Nanobody recognition of a DUF6455 domain-containing protein

The target is a DUF6455 domain-containing protein from Rhodobacterales.

Target sequence, possibly one domain of the protein: MTIREALGSFYAVREARLGQMGDMLDITGAMTALERGLCGDSELQSAVIRCLNCRNDEACKAWLAKAEHGAPPPSFCPNAQLFDGLRPR

Starting nanobody, numbered sequentially rather than by an antibody scheme: QVQLQESGGGLVEAGGSLRLSCLGSGLTLGNYRMGWFRQAPGKEREFVASINRYGSRTNYADSVKGRFTISRDNAKNTVYLQMSSLKPEDTAVYYCAGFIPALGWVWGQGTQVTVSS

Co-folded model of the target and the binder:
Amino acid sequence: MTIREALGSFYAVREARLGQMGDMLDITGAMTALERGLCGDSELQSAVIRCLNCRNDEACKAWLAKAEHGAPPPSFCPNAQLFDGLRPR
Amino acid sequence: QVQLQESGGGLVEAGGSLRLSCLGSGLTLGNYRMGWFRQAPGKEREFVASINRYGSRTNYADSVKGRFTISRDNAKNTVYLQMSSLKPEDTAVYYCAGFIPALGWVWGQGTQVTVSS
């Protein structure tokens, strides 16, 4: 594996993980709060870092494939507490 | 380099319609949630509408529900805002935005919409 291949793979994994984060925000309803500016930039950056370092990629994909709209964030998600706090009440 | 280019703004009479377009370059919009925000003079930018990357779910601000429709055509790398029943309070600069988590919201330059009474 070349350095270019390793870097390309890193970026592809990063984009896939962040797509999953976006899907989770949508499914749980937390995205509404972000659209209204109710999550600070630093909290969002921390959420991105937690998602990129997450080791539960396969569990996340499986959950996203089956979750009903409005479901609370799953406990395995490192952002579950943040996202749950952003959900409409 | 990521760029969002809005078009379709202009002057329109109250009750009229406009269709805004947002073309992406340097970014495949189909991978991301896309939205429209607006800013009237002296006010903070406010959310108008958003659409998930699949086009299957949308959100709207209460002030525009039933009057505005967001859509996307991923083959054309374009997002649209169909505005109907326009009111003077809809007057603002309208911004296309993409939610790219590593970057946050990425904004276009904006297009002016002016609704005369």

All structures and outcomes here are computed predictions, untested by experiment.

1. R57Y/P101V is predicted to be strongly deleterious relative to the starting nanobody, the initial baseline. Binder R57, in CDR2, forms a salt bridge with target D26 and a hydrogen bond with target H69, while P101, in CDR3, rests against target L18 and M21. The variant has no reliable binding geometry. Loss of the positive charge is a plausible cause, but the mutations are not separated.

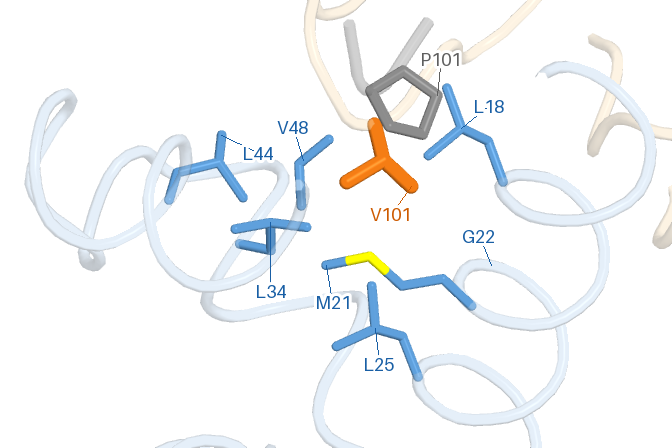
P101V near target L18 and M21, with the old side chain in gray, the new one in orange and target residues in blue. Here and below, any dashes link polar atoms that lie close in one sampled model; the description keeps to bonds found in a majority of the models.

2. P101F/W105Y, both in CDR3, is expected to hurt. Despite its size, the phenylalanine only grazes target L18 and loses proline's contact with target M21. The tyrosine finds no lasting partner, whereas tryptophan lies against target E35. Binder N52 also loses its hydrogen bond to target D26, suggesting that the disturbance spreads beyond the loop.

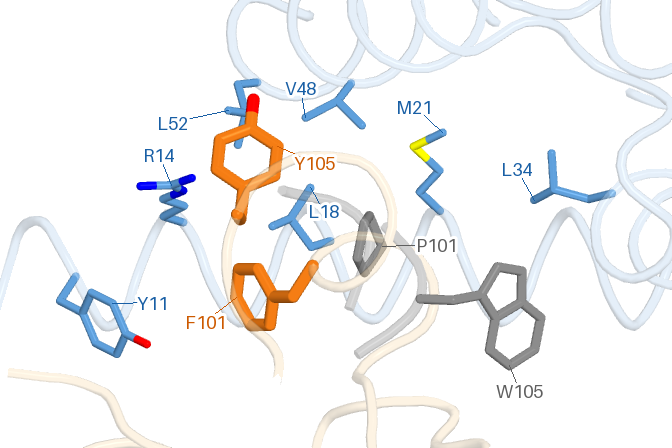
P101F/W105Y with target L18, M21, L34 and V48.

3. The calculation strongly disfavors R33A/A102L. Binder R33, in CDR1, bridges the carboxylates of target D26 and E35 and lies against target M31, while A102, in CDR3, only brushes target L18 and V48. The variant cannot be placed with confidence. Truncating the arginine removes far more contact, though this pair alone cannot assign the cause.

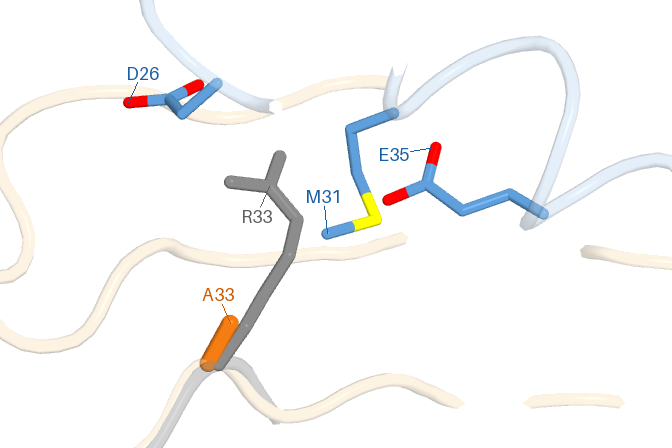
R33A overlaid on the earlier design's pose, with target D26, M31 and E35.

4. Y54L/R57K, in CDR2, is expected to hurt badly. Leucine cannot reproduce the hydrogen bonding of a tyrosine side chain at target D23. Lysine keeps the charge that suits target D26 but lacks arginine's flat guanidinium group, which may matter beside target H69. No dependable complex emerges to distinguish these effects.

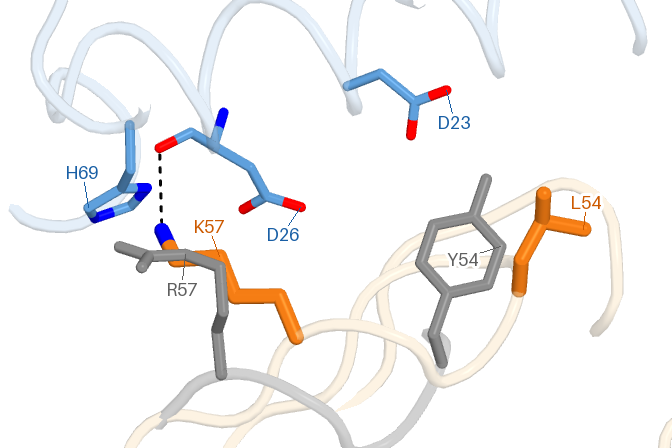
Y54L/R57K with target D23, D26 and H69.

5. R33S is predicted to be strongly deleterious. Serine is neutral and too short to span target D26 and E35, and it offers little surface to target M31. This mutation alone leaves the binding mode uncertain, which suggests that the CDR1 arginine anchors the interface.

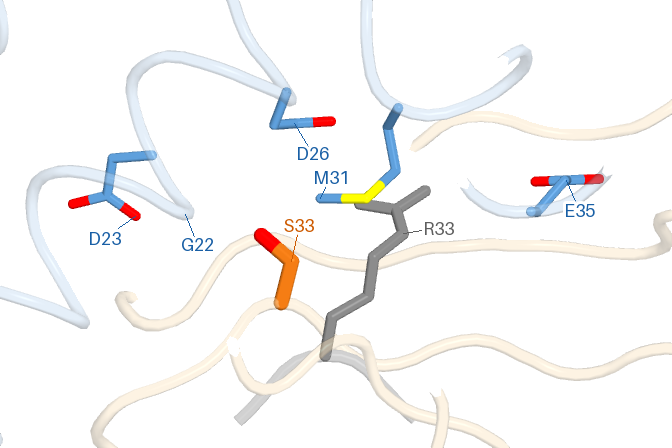
R33S with target G22, D26, M31 and E35.

6. R33I is disfavored by the calculation. Isoleucine gives up the salt bridges but still meets target M31 and also touches target G22, while binder W105 gains contact with the same methionine. This nonpolar packing may explain why the penalty is smaller than with serine.

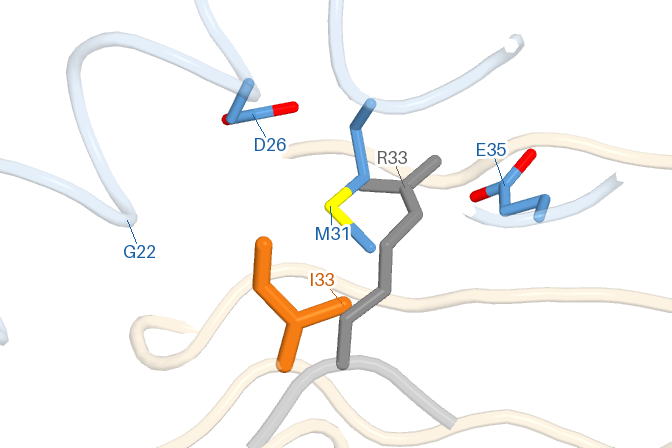
R33I with target G22, D26, M31 and E35.

7. For Y54R, the prediction is strongly deleterious. The tyrosine both lies against target D23 and hydrogen bonds to it. Arginine might seem a natural partner for an aspartate, yet no trustworthy complex results. Binder R53 already pairs with that aspartate, so an adjacent positive charge may add repulsion while sacrificing the ring's fit.

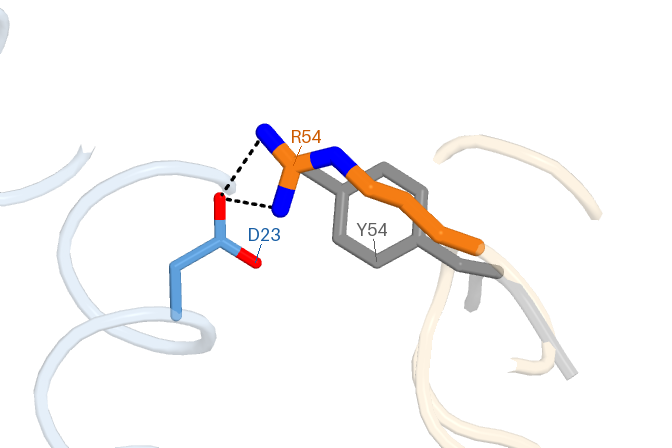
Y54R beside target D23.

8. R33N/W105Y is expected to hurt. Asparagine hydrogen bonds to the backbone of target G22 in place of arginine's salt bridges, and tyrosine only skims target M31, L34 and E35. Binder N52 gains packing against target D26, but these neutral contacts apparently do not repay what is lost.

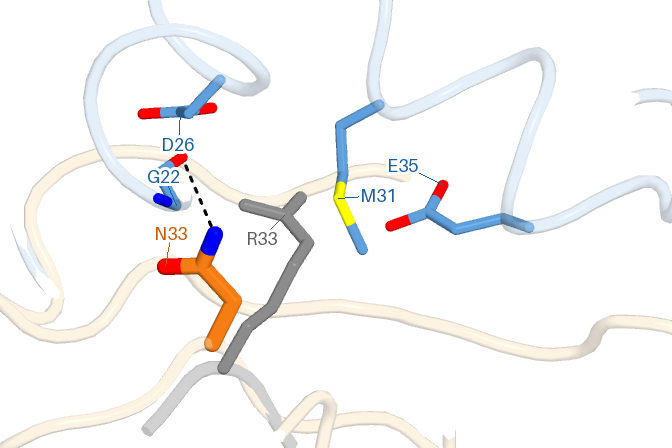
R33N with target G22, D26, M31 and E35.

9. The calculation disfavors R57Q. Glutamine is polar but shorter than arginine and uncharged, and it scarcely reaches target D26 and H69. Binder N59 gains a hydrogen bond to target T32, while binder N52 loses its bond to target D26. The arginine thus seems to support a wider network around that aspartate.

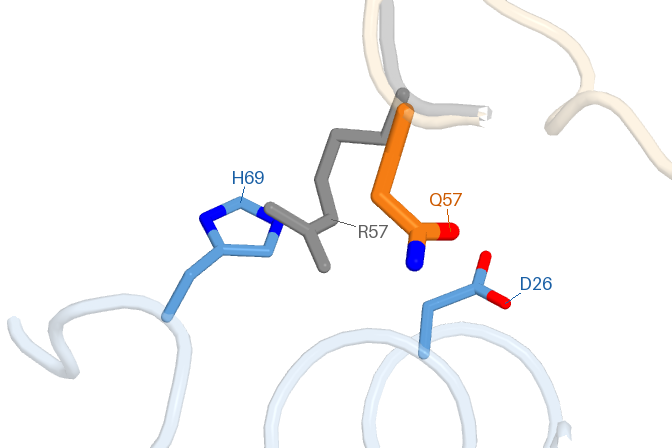
R57Q with target D26 and H69.

10. R33N/F99Y is strongly disfavored. In the baseline, F99 of CDR3 sits among target L25, M31, L34 and L44. The variant docks differently, with the asparagine hydrogen bonding to the backbone of target G37 and C39 and the tyrosine against target L82, G85 and L86. Removing an anchor while adding a hydroxyl at a nonpolar patch may undermine the original arrangement.

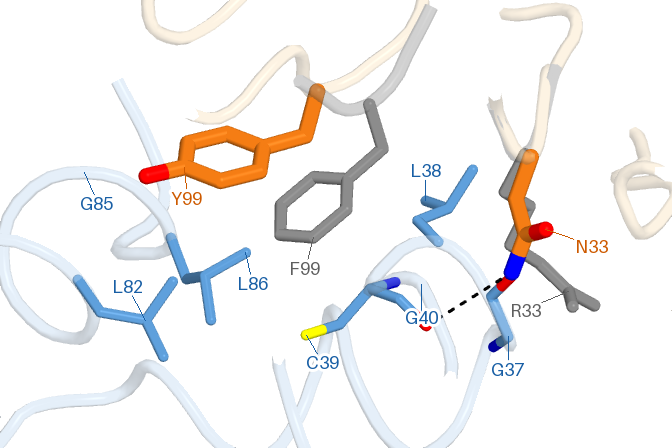
R33N/F99Y with the old binder overlaid on the new pose, near target G37, C39, L82 and L86.

11. R33N/N52S is expected to hurt severely. Both original side chains engage target D26, the arginine from CDR1 and the asparagine from CDR2. With each shortened, the nanobody has no well-defined placement, plausibly because too little remains to hold this carboxylate.

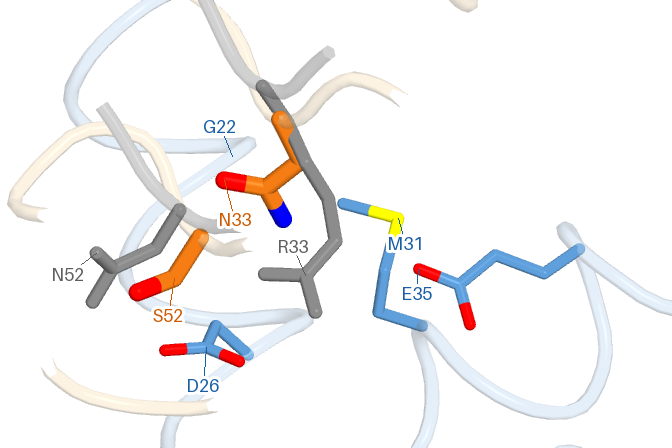
R33N/N52S with target G22, D26, M31 and E35.

12. R57F is predicted to be highly deleterious. A phenyl ring could in principle lie against target H69, but it can neither donate arginine's hydrogen bonds nor balance the charge of target D26. No credible complex is found. The milder result with glutamine suggests that polarity here has some value even without charge.

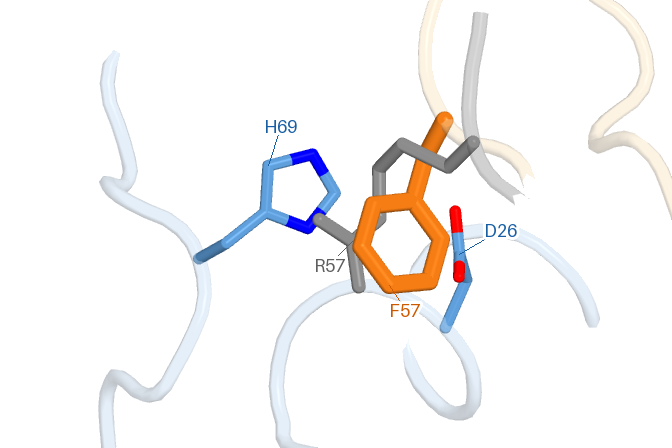
R57F with target D26 and H69.

13. Y32F/F99V is disfavored by the calculation. Without its hydroxyl, the CDR1 ring touches target E15 and L18 but no longer hydrogen bonds to the glutamate. Valine retains only target M31 from phenylalanine's nonpolar patch. Binder W105 exchanges target E35 for L44, and binder N52 loses its bond to target D26. Either mutation could account for the decline.

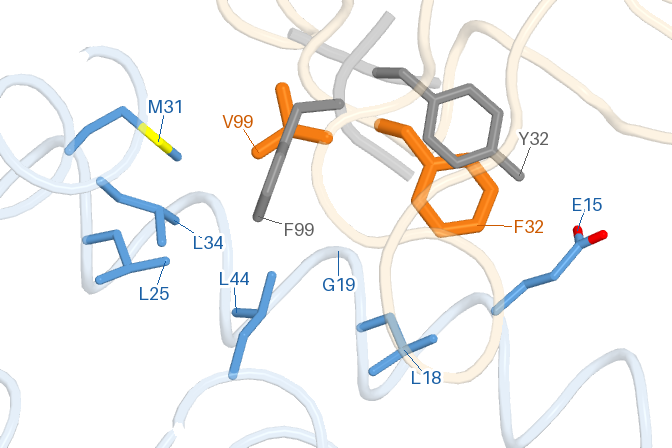
Y32F/F99V with target E15, L18, M31 and L44.

14. P101K/A102D is expected to hurt greatly. Charged side chains replace small nonpolar ones in the stretch of CDR3 beside target L18, M21 and V48. Stripping water from these charges could be costly, but the modelled complex is too uncertain to confirm that explanation.

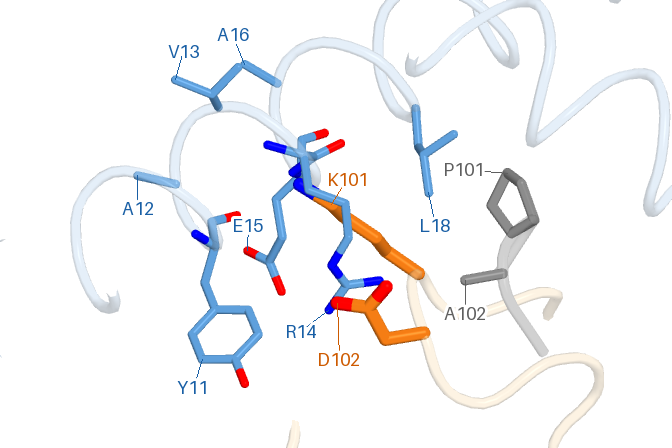
P101K/A102D overlaid on the earlier design's pose, with target Y11, R14, E15 and L18.

15. A102L is predicted to be deleterious. Leucine settles against target V48, which alanine hardly reaches, so the contacts do not explain the result. The penalty is smaller than for R33A/A102L, consistent with arginine loss contributing to that variant's outcome.

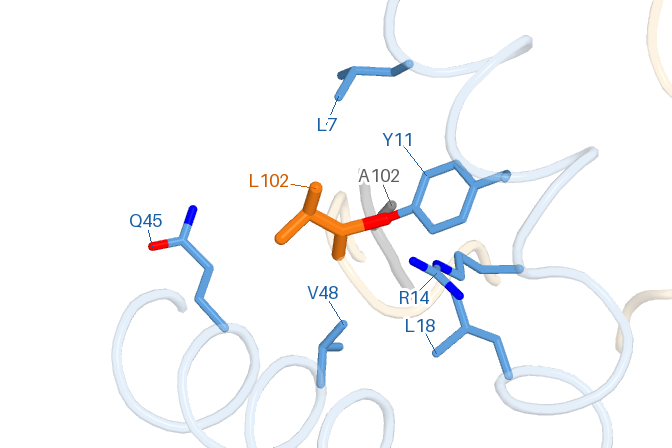
A102L with target L18, Q45 and V48.

16. F99I/P101E is predicted to be beneficial and becomes the baseline. The nanobody shifts: I99 lies against target E35 instead of the nonpolar patch, and E101 only grazes target L18. Between them, the unchanged binder I100 now meets target M21 and L25. Binder N59 gains a hydrogen bond to target T32, and binder W105 leaves target E35. The benefit may come from this repacking, but neither mutation can be credited alone.

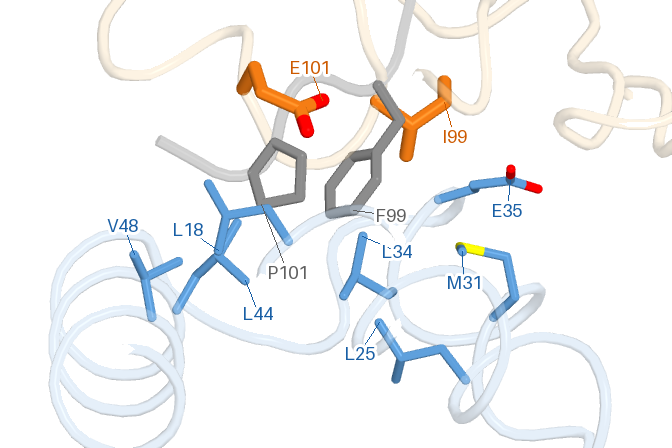
F99I/P101E with target L18, L25, M31 and E35.

17. Against the new baseline, I99R is strongly disfavored. Although the isoleucine touches target E35, arginine yields no convincing complex in which to pair with it. Target M31, L34 and L44 are also close, and these largely nonpolar surroundings probably accommodate a long, charged side chain poorly.

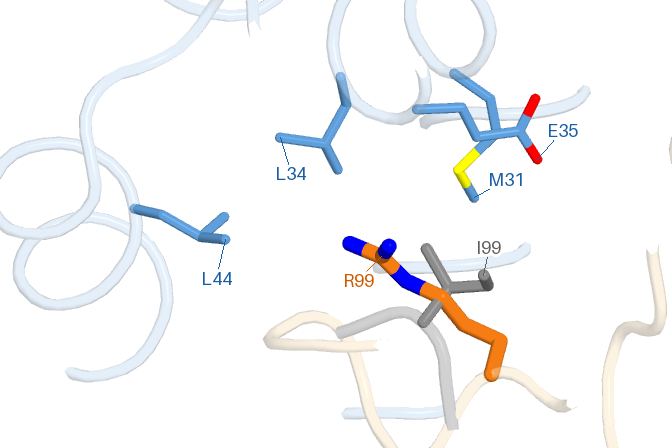
I99R with target M31, L34, E35 and L44.

18. A102I is expected to help and is carried forward with F99I/P101E. The alanine has no persistent target contact in this baseline, and isoleucine only brushes target L44. Binder I100 meanwhile trades target L25 for L18, so the gain may be indirect, through the shape of CDR3. Because A102L is tested in a different background, its opposite outcome cannot be put down to side-chain branching alone.

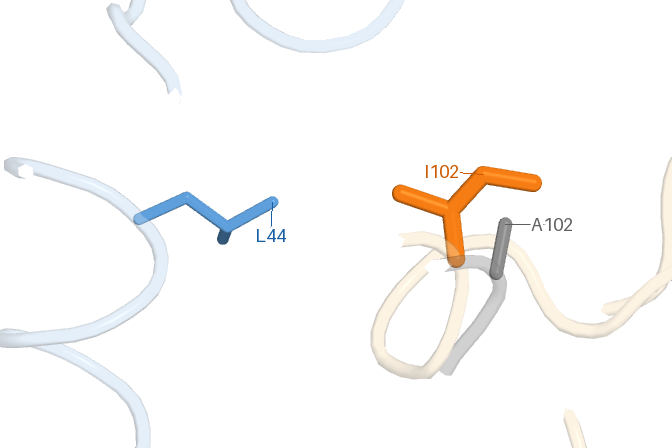
A102I beside target L44.

19. Y32D/N52G is predicted to be strongly deleterious, leaving the baseline unchanged. Aspartate puts a negative charge where tyrosine touches and hydrogen bonds to target E15. Glycine removes the side chain that bonds to target D26 and may loosen CDR2. The binding geometry becomes unreliable, and either mutation could be responsible.

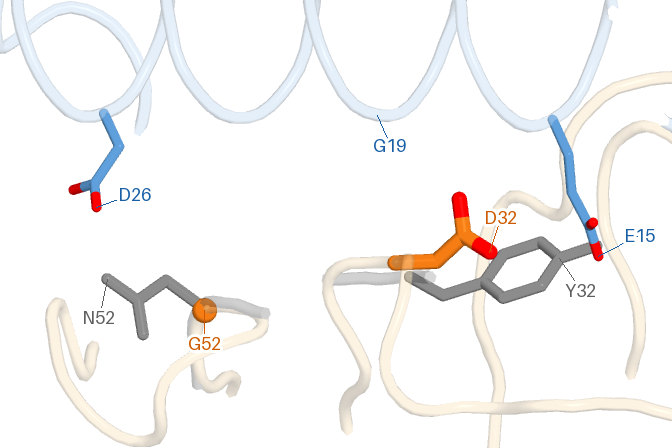
Y32D/N52G overlaid on the earlier design's pose, with target E15, G19 and D26.

The best design overall is F99I/P101E/A102I, which the calculation strongly favors over the starting nanobody.

Final sequence: QVQLQESGGGLVEAGGSLRLSCLGSGLTLGNYRMGWFRQAPGKEREFVASINRYGSRTNYADSVKGRFTISRDNAKNTVYLQMSSLKPEDTAVYYCAGIIEILGWVWGQGTQVTVSS

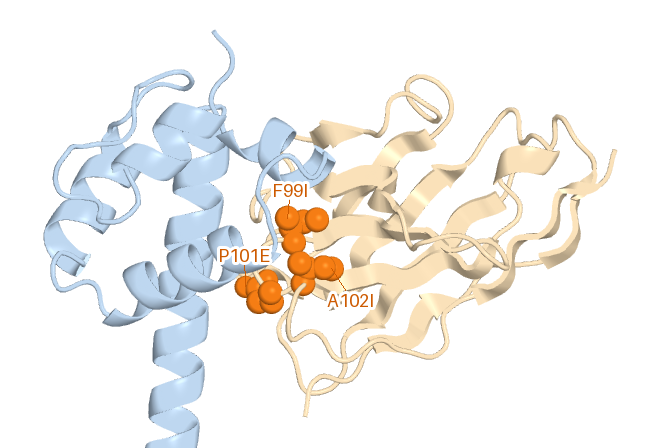
The whole final complex, with the target in pale blue, the binder in pale orange and side chains that differ from the start as orange spheres.

The predictions favor a binder that meets this target's acidic helical surface with well-placed arginines and hydrogen bond donors. Binder R33 pairs with target D26 and E35, binder R57 with target D26, and binder Y54 offers a ring and a hydroxyl to target D23. Every single mutation tried at these positions is disfavored. Binder Y32 and N52, which bond to target E15 and D26 respectively, also appear worth keeping, though they are changed only alongside other residues. In the final model, binder R53 and D62 add salt bridges to target D23 and R36, and binder S50 and N59 hydrogen bond to target E35, but these positions are untested.

In CDR3, the calculation favors mostly aliphatic side chains: binder I99 against target E35, I100 against target L18, M21 and G22, and L103 against target D41, L44 and Q45. Binder E101, which rests on target L18 in the final model, is supported only together with I99, and I102 only in that background. The predictions argue against removing the anchoring arginines, adding arginine merely because a carboxylate is near, as at binder positions 54 and 99, or assuming that a larger side chain with more contact will help.